A binder for the type II toxin-antitoxin system HicA family toxin from a Saprospiraceae bacterium faces a mixed chemical problem. The site presents a sheet of nonpolar side chains, an exposed strand edge whose backbone needs hydrogen-bond partners, and a rim of acids and bases. Covering the nonpolar surface risks burying a charge or crowding that edge.

The target sequence: MSNKEKANIKTLVGEIHSLGYRVIFEKGNFQSGHCIVLDRKVIVINKFLSDKVKVLTLKDLLYQIRKEESGRGKFSVPN

The starting design, a 74-residue minibinder: QNPISRAQRGFARRIARIDRPDILRAFRSGKRPSEIRWRFNFAGQEPTRQQQQQLQQEAQENMEELLAEDAAQQ

Predicted complex (target, then binder):
């Protein structure tokens, strides 16, 4: 179970990297999220989360990121 | 009216410190804390405009703390 989740995490992080995001696992009492600051794209995942929850969190953040990028694609079109 | 949660505030406080080298580099190149734009998102919760402003303020306050700490080390 844990090995499957770790493999999923690696795959999800790779996809997020390909979209220009830096993924950071950090200890602390905070909600995992992503932000854009300056020209940088950053995701911070709470390291205390179980591997299963990390997978779900990364999937949700990746969905949000892809939705933003997809909207930009349509917006930037010359028709 | 919909204040950010403690956990969301925690994220904003950490991101400024995680990016500390790049944030300080921007300040040394002439940027001011008010010129740094932040846009936040969280798993399962998209912040409202008011919540984005609160998160922005938290990050800015932490950037000011970073500047003070950096100056004290000079």
């Amino acid at each position: 179970m844990s090995n499957k989740e770790k493999a999923n995490i690696k795959t999800l992080v790779g996809e997020i990297h390909s979209l220009g995001y830096r993924v950071i696992f950090e200890k602390g009492n905070f909600q995992s999220g992503h932000c854009i600051v300056l020209d940088r794209k950053v995701i911070v995942i709470n390291k205390f989360l179980s591997d299963k929850v990390k997978v779900l969190t990364l999937k949700d953040l990746l969905y949000q990121i892809r939705k933003e990028e997809s909207g930009r694609g349509k917006f930037s079109v010359p028709n | 009216q919909n204040p950010i949660s403690r956990a969301q505030r925690g994220f904003a406080r950490r991101i400024a410190r995680i990016d500390r080298p790049d944030i300080l580099r921007a300040f040394r190149s002439g940027k001011r804390p008010s010129e740094i734009r932040w846009r936040f998102n969280f798993a399962g919760q998209e912040p409202t405009r008011q919540q984005q402003q609160q998160l922005q303020q938290e990050a800015q306050e932490n950037m000011e703390e970073l500047l003070a700490e950096d100056a004290a080390q000079q």

Every structure here is modelled, and every verdict on binding is a prediction from the modelled interface, with nothing measured.

## Variant 1: R39E+G44F

Q: Is R39E+G44F bad news for predicted binding?

A: Yes, it suffers badly, and the model cannot place the binder reliably. In the starting design, binder R39 pairs its backbone with target I36, and the backbone of binder G44 hydrogen-bonds to target D60. Glutamate may be repelled by target E68, or phenylalanine may overfill the space that glycine occupies.

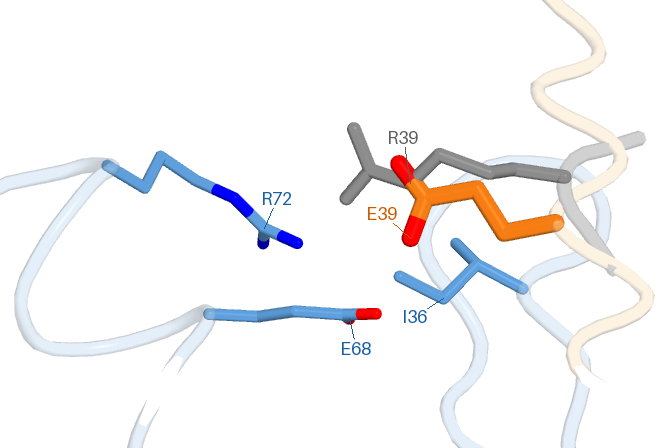
R39E near target I36, E68 and R72, with the old side chain gray, the new one orange and target residues blue. These views use one predicted model apiece and draw its polar contacts as dashes; the discussion ignores those that don't recur across predictions.

## Variant 2: R14Y+I36L

Q: Which way does predicted binding move with R14Y+I36L?

A: Sharply downward, with no dependable pose. Binder R14, in the first helix, lies against target G28 and F30, while the binder's loop residue I36 packs on target L38. A rigid aromatic ring may fit poorly at 14, but the change at 36 could also be responsible.

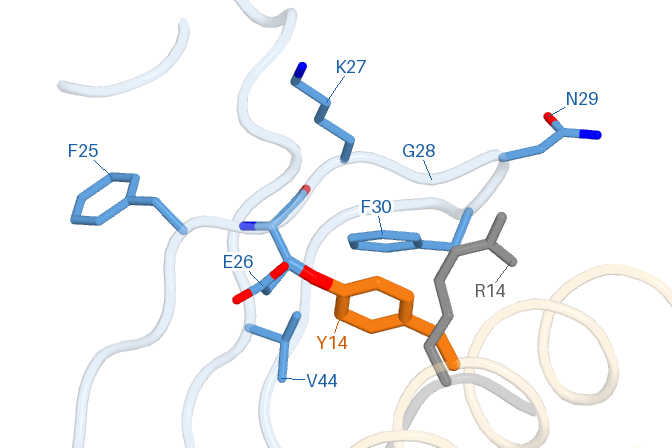
R14Y beside target E26, G28, F30 and V44.

## Variant 3: R6Y+A43Q

Q: Does R6Y+A43Q help or harm predicted binding?

A: It harms it. Binder position 6 only grazes target N29 either way. Binder A43 hydrogen-bonds through its backbone to target Q31 and S32 and packs on D60 and L61; glutamine loses those bonds and rests on T57 and D60, suggesting it is too long for this spot. Binder D19 also loses its salt bridge to target R40, while binder D22 gains one to target R22.

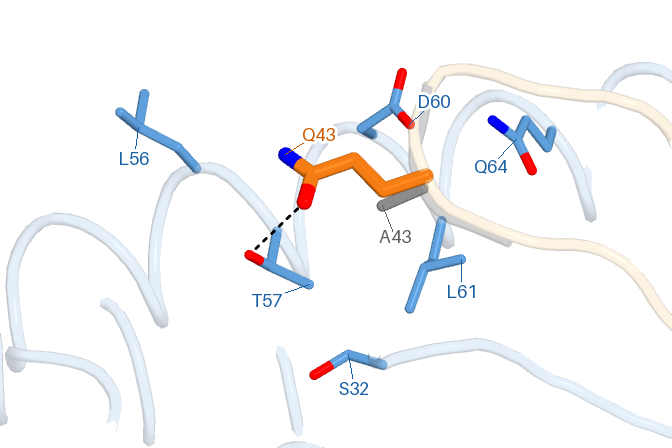
A43Q among target S32, T57, D60 and L61.

## Variant 4: R14I

Q: Is R14I likely to hurt the interaction?

A: No, it is predicted to help. Arginine touches target G28 and F30; isoleucine keeps F30 and packs on E26 and V44 instead of G28. A compact hydrocarbon side chain probably seals this nonpolar patch better, outweighing a lost contact between binder A43 and target D60. This variant becomes the current lead.

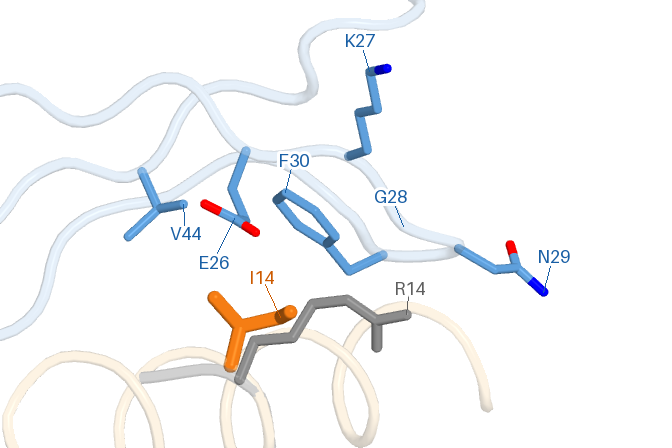
R14I with target E26, G28, F30 and V44.

## Variant 5: F11H+F42I

Q: Does F11H+F42I improve predicted binding?

A: No, it is a large regression, and the docking becomes uncertain. Binder F11 sits at the heart of the helix's contact face, against target F30, G33, H34, C35 and V44. Binder F42, on the strand, packs on target Q31. Polar histidine plausibly suits the first site poorly, though losing the ring at 42 may add to the damage.

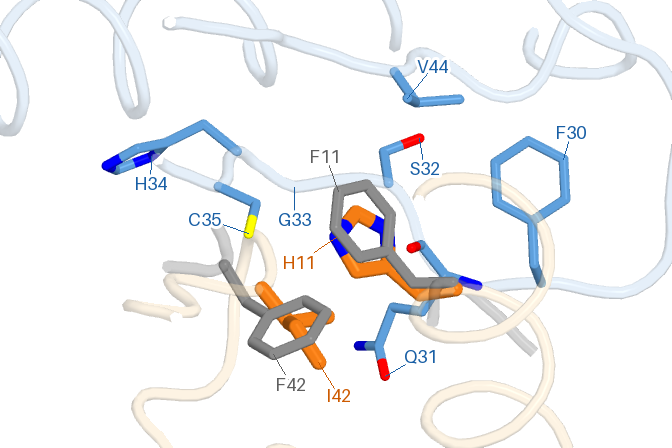
F11H+F42I near target F30, Q31, H34, C35 and V44.

## Variant 6: Q8T

Q: Is Q8T bad news for predicted binding?

A: Yes, it suffers. Glutamine and threonine at this binder helix position both just brush target Q31, so the local contacts explain little. Farther along, binder I18 loses target V44. Threonine is less comfortable in helices and may shift how this one sits.

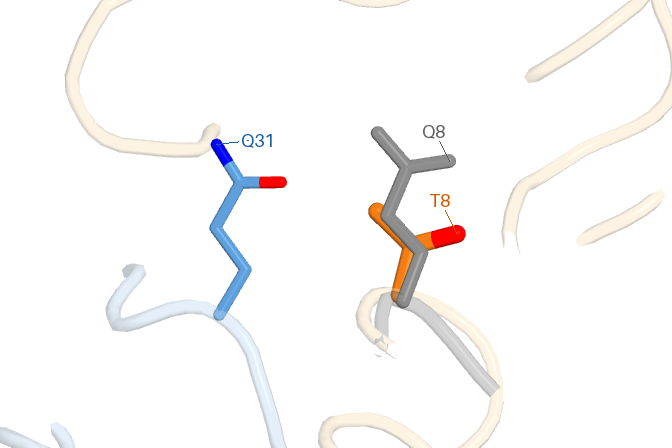
Q8T beside target Q31.

## Variant 7: A26R+F42Y

Q: Which way does predicted binding move with A26R+F42Y?

A: Downward. Binder R26 keeps alanine's packing on target L38 and adds a salt bridge to target D39, but brings positive charge close to target R40. Binder Y42 retains phenylalanine's packing on target Q31 and backbone bond to Q64. The cost may be charge repulsion or an awkwardly placed hydroxyl; either way, a new salt bridge guarantees nothing.

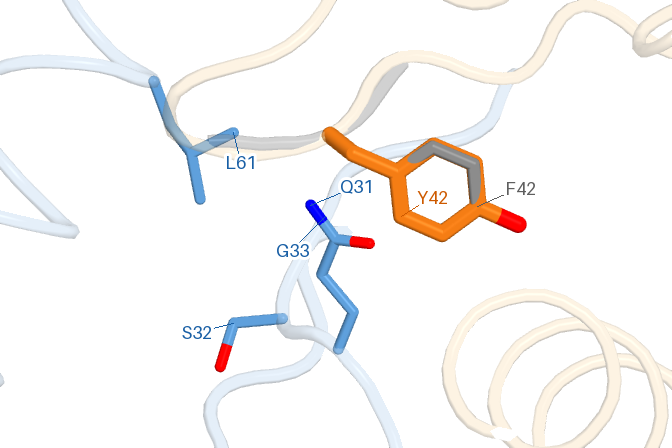
F42Y with target Q31, S32, G33 and L61.

## Variant 8: K31R+W38L

Q: Does K31R+W38L help or harm predicted binding?

A: It helps, and both changes enter the current lead. In the binder's loop, arginine at 31 makes less contact with target L38 than lysine does, and leucine at 38 keeps target V37 while giving up C35.

The gains appear nearby: binder I15 trades target V42 for V37, and binder R37 forms a backbone bond with target L38 and a salt bridge with D39. Binder A43 loses its bond to target S32. Removing the bulky tryptophan may let the loop settle closer, although neither change is tested alone.

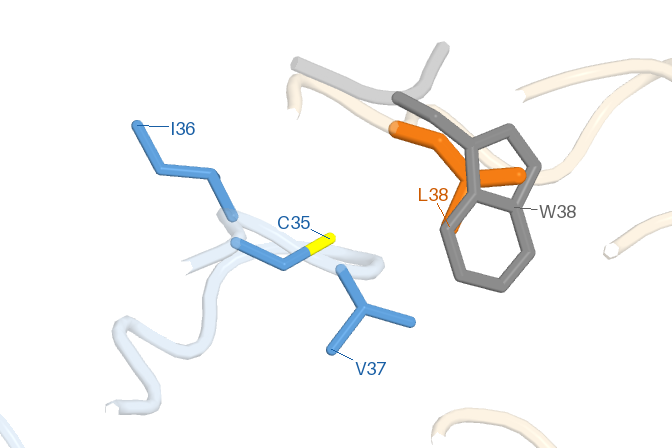
W38L against target C35, I36 and V37.

## Variant 9: S5D+F11N

Q: Is S5D+F11N likely to hurt the interaction?

A: Yes, severely by prediction, and no convincing complex emerges. Binder S5 hardly reaches target Q31, so suspicion falls on binder F11. Like histidine, asparagine puts a smaller, polar group where the ring covers target F30, C35 and V44, though a contribution from S5D cannot be excluded.

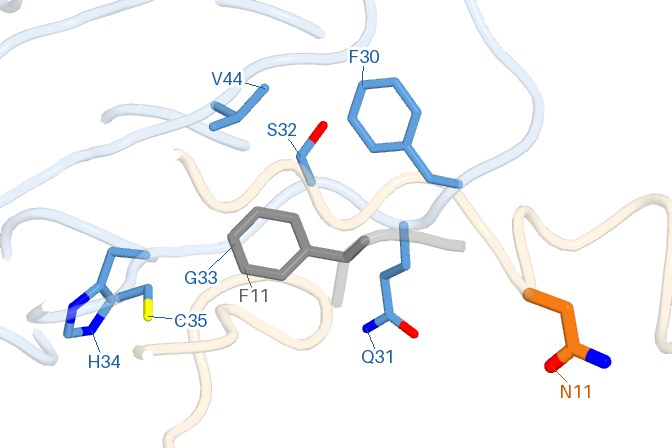
F11N, laid onto the earlier design's pose, among target F30, H34, C35 and V44.

## Variant 10: G10R+L38E

Q: Does G10R+L38E improve predicted binding?

A: No, it falls steeply, and the binder's position is unresolved. Binder G10 skims target N29 and F30, where arginine might crowd the loop. Binder L38 packs on target V37, and glutamate would press a charge against that hydrocarbon surface. Either could account for the loss.

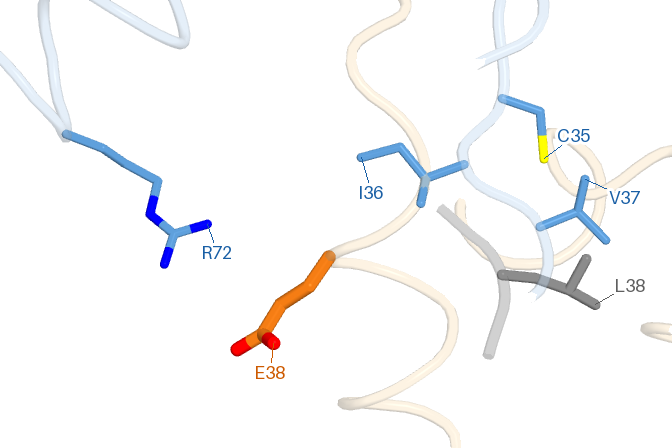
L38E, laid onto the earlier design's pose, near target C35, I36, V37 and R72.

## Variant 11: F42L

Q: Is F42L bad news for predicted binding?

A: Yes, it suffers. Binder L42 keeps the backbone bond to target Q64 but no longer packs on Q31. Neighbouring binder A43 regains bonds to target Q31 and S32 and loses D60, which does not make up the difference. This isolated change suggests that the flat phenyl ring covers Q31 in a way leucine cannot.

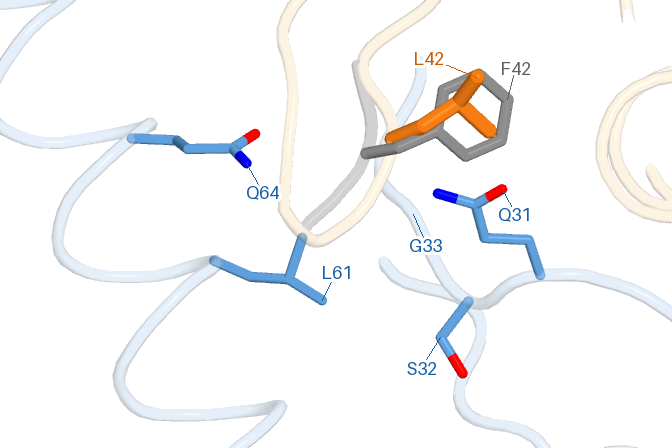
F42L with target Q31, S32, L61 and Q64.

## Variant 12: Q8E+E46Q

Q: Which way does predicted binding move with Q8E+E46Q?

A: Downward. Binder E8 packs more closely on target Q31 than glutamine does, and the binder's loop residue Q46 replaces a like-charge approach to target E68 with a hydrogen bond to Q64. Binder L38 also gains target C35, while binder A43 swaps D60 for bonds to target Q31 and S32. These mostly favorable contacts do not explain the decline; partly burying the new charge at 8 is one possible cost.

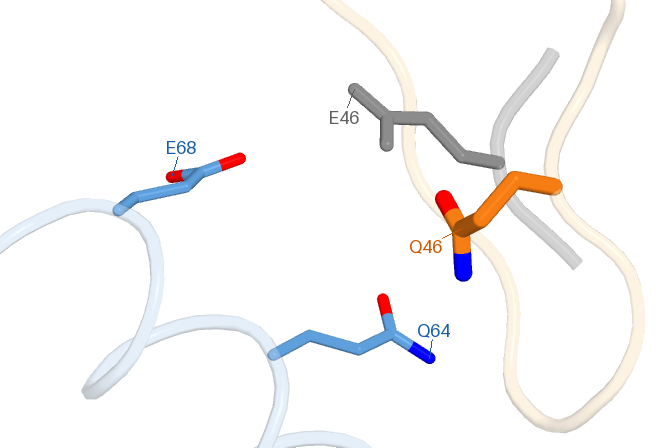
E46Q near target Q64 and E68.

## Variant 13: A7H+I15T

Q: Does A7H+I15T help or harm predicted binding?

A: It harms it greatly, leaving no trustworthy pose. Binder A7 packs on target F30 and Q31 and shares a backbone bond with Q31, while binder I15 covers target C35 and V37. Threonine would shrink that nonpolar cover and introduce a hydroxyl, and histidine's ring may sit badly against the loop. Their effects cannot be separated.

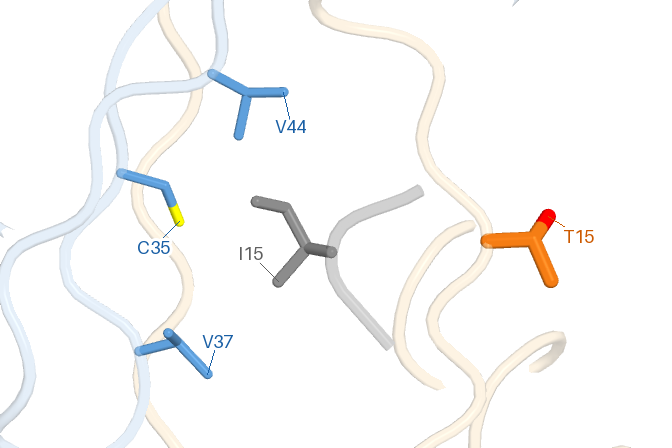
I15T, laid onto the earlier design's pose, near target C35, V37 and V44.

## Variant 14: R37E+E46R

Q: Is R37E+E46R likely to hurt the interaction?

A: No, predicted binding stays about the same, and the current lead stands. Binder position 37 loses its backbone bond to target L38 and its salt bridge to D39. Binder R46 removes the repulsion from target E68 but scarcely contacts it, and binder L38 picks up target C35. Gains and losses may cancel, or these peripheral charges may matter little.

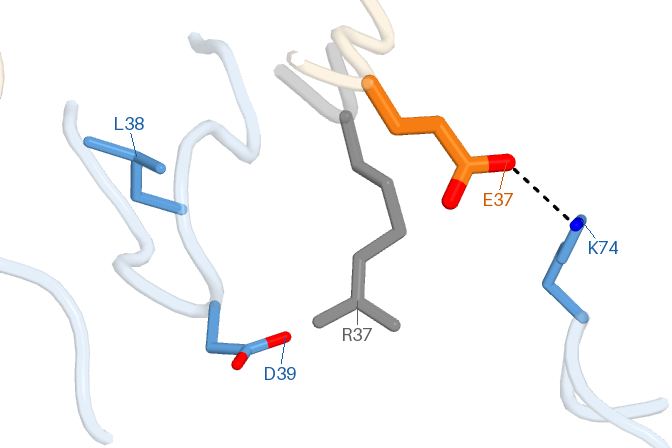
R37E beside target L38, D39 and K74.

## Variant 15: R17F+R37L

Q: Does R17F+R37L improve predicted binding?

A: No, it is a major regression, with no settled binding mode. Binder R17, in the helix, has no lasting target contact, and binder R37 engages target L38 and D39. The previous variant tolerates losing those R37 contacts, so they are an unlikely explanation alone. Placing greasy side chains at probably exposed positions may disturb the binder itself.

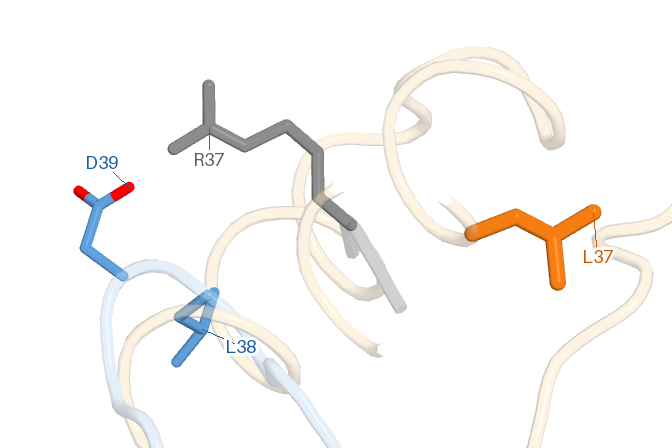
R37L, laid onto the earlier design's pose, beside target L38 and D39.

## Variant 16: F40L+G44L

Q: Is F40L+G44L bad news for predicted binding?

A: Yes, very bad, and the model finds no reliable arrangement. Binder F40 packs from the strand onto target C35, and binder G44 offers its backbone to target D60. Both variants that enlarge G44 fare very poorly, suggesting a need for glycine's small size or flexibility, although each carries a second change.

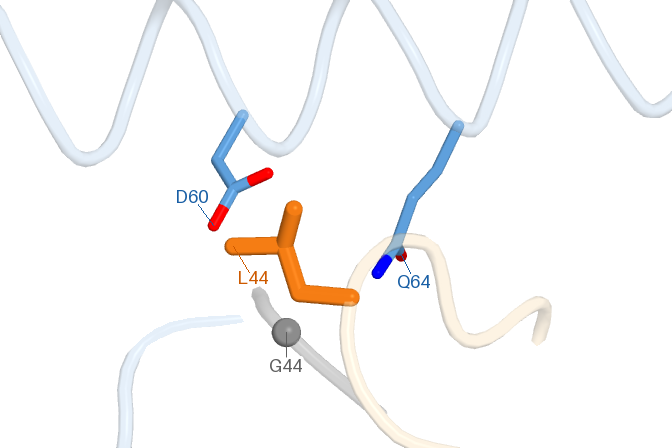
G44L, laid onto the earlier design's pose, near target D60 and Q64.

## Variant 17: A7R+D19L

Q: Which way does predicted binding move with A7R+D19L?

A: Strongly upward, and this becomes the current lead. Binder R7 keeps alanine's contacts with target F30 and Q31 and adds a hydrogen bond to the F30 backbone. Flexible arginine may reach around the loop in a way histidine cannot. Binder L19 gives up aspartate's salt bridge to target R22 and packs on R40, presumably along its hydrocarbon stem.

Binder Q8 now packs on and hydrogen-bonds to target Q31, and binder L38 gains C35. Binder I15 loses target V37, and binder R37 loses its bonds to target L38 and D39. Neither change can claim the gain alone.

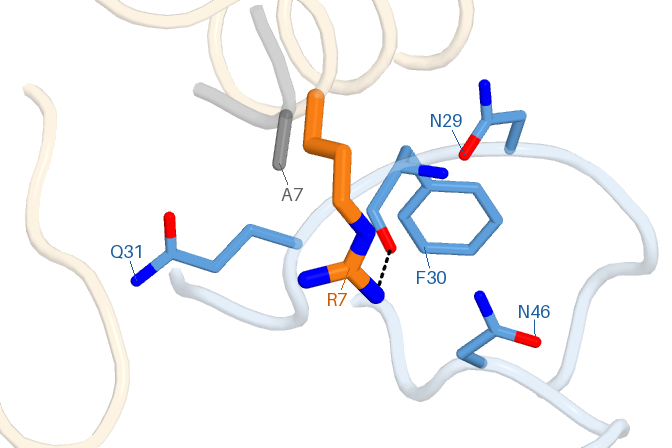
A7R with target N29, F30, Q31 and N46.

## The resulting design

The best design overall is variant 17, carrying A7R+R14I+D19L+K31R+W38L. It is predicted to bind far better than the start, with a confidently modelled interface.

Its sequence: QNPISRRQRGFARIIARILRPDILRAFRSGRRPSEIRLRFNFAGQEPTRQQQQQLQQEAQENMEELLAEDAAQQ

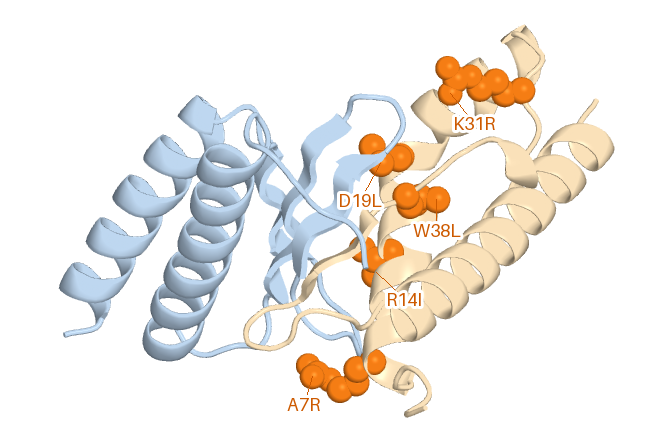
The final complex, with the target pale blue, the binder pale orange and side chains that differ from the start as orange spheres.

## What this target wants

The predictions favor a nonpolar helix face laid across target I24, F30, C35 and V44, with phenylalanine at binder 11 and compact aliphatic side chains at 14, 15 and 18. They also favor polar partners for the target's F30 and Q31 loop, supplied by binder R7 and Q8. At the helix's other end, binder L19 and D22 meet target R40 with packing and a salt bridge.

Along the target's strand edge, the favored design pairs the backbones of binder R39 and N41 with target I36 and H34, sets binder L38 and F40 against target C35, and bridges binder R39 to target E68. It keeps phenylalanine at 42 over target Q31 and small residues at 43 and 44 beside the target's helix.

The predictions discourage polar replacements at binder 11, 15 and 38, bulk at 43 and 44, and changes to Q8 or F42. Only the preferences at 8, 14 and 42 rest on single changes; the others are inferred from pairs or from modelled contacts. Salt bridges at the rim appear negotiable, while close nonpolar packing and backbone pairing persist in every current lead.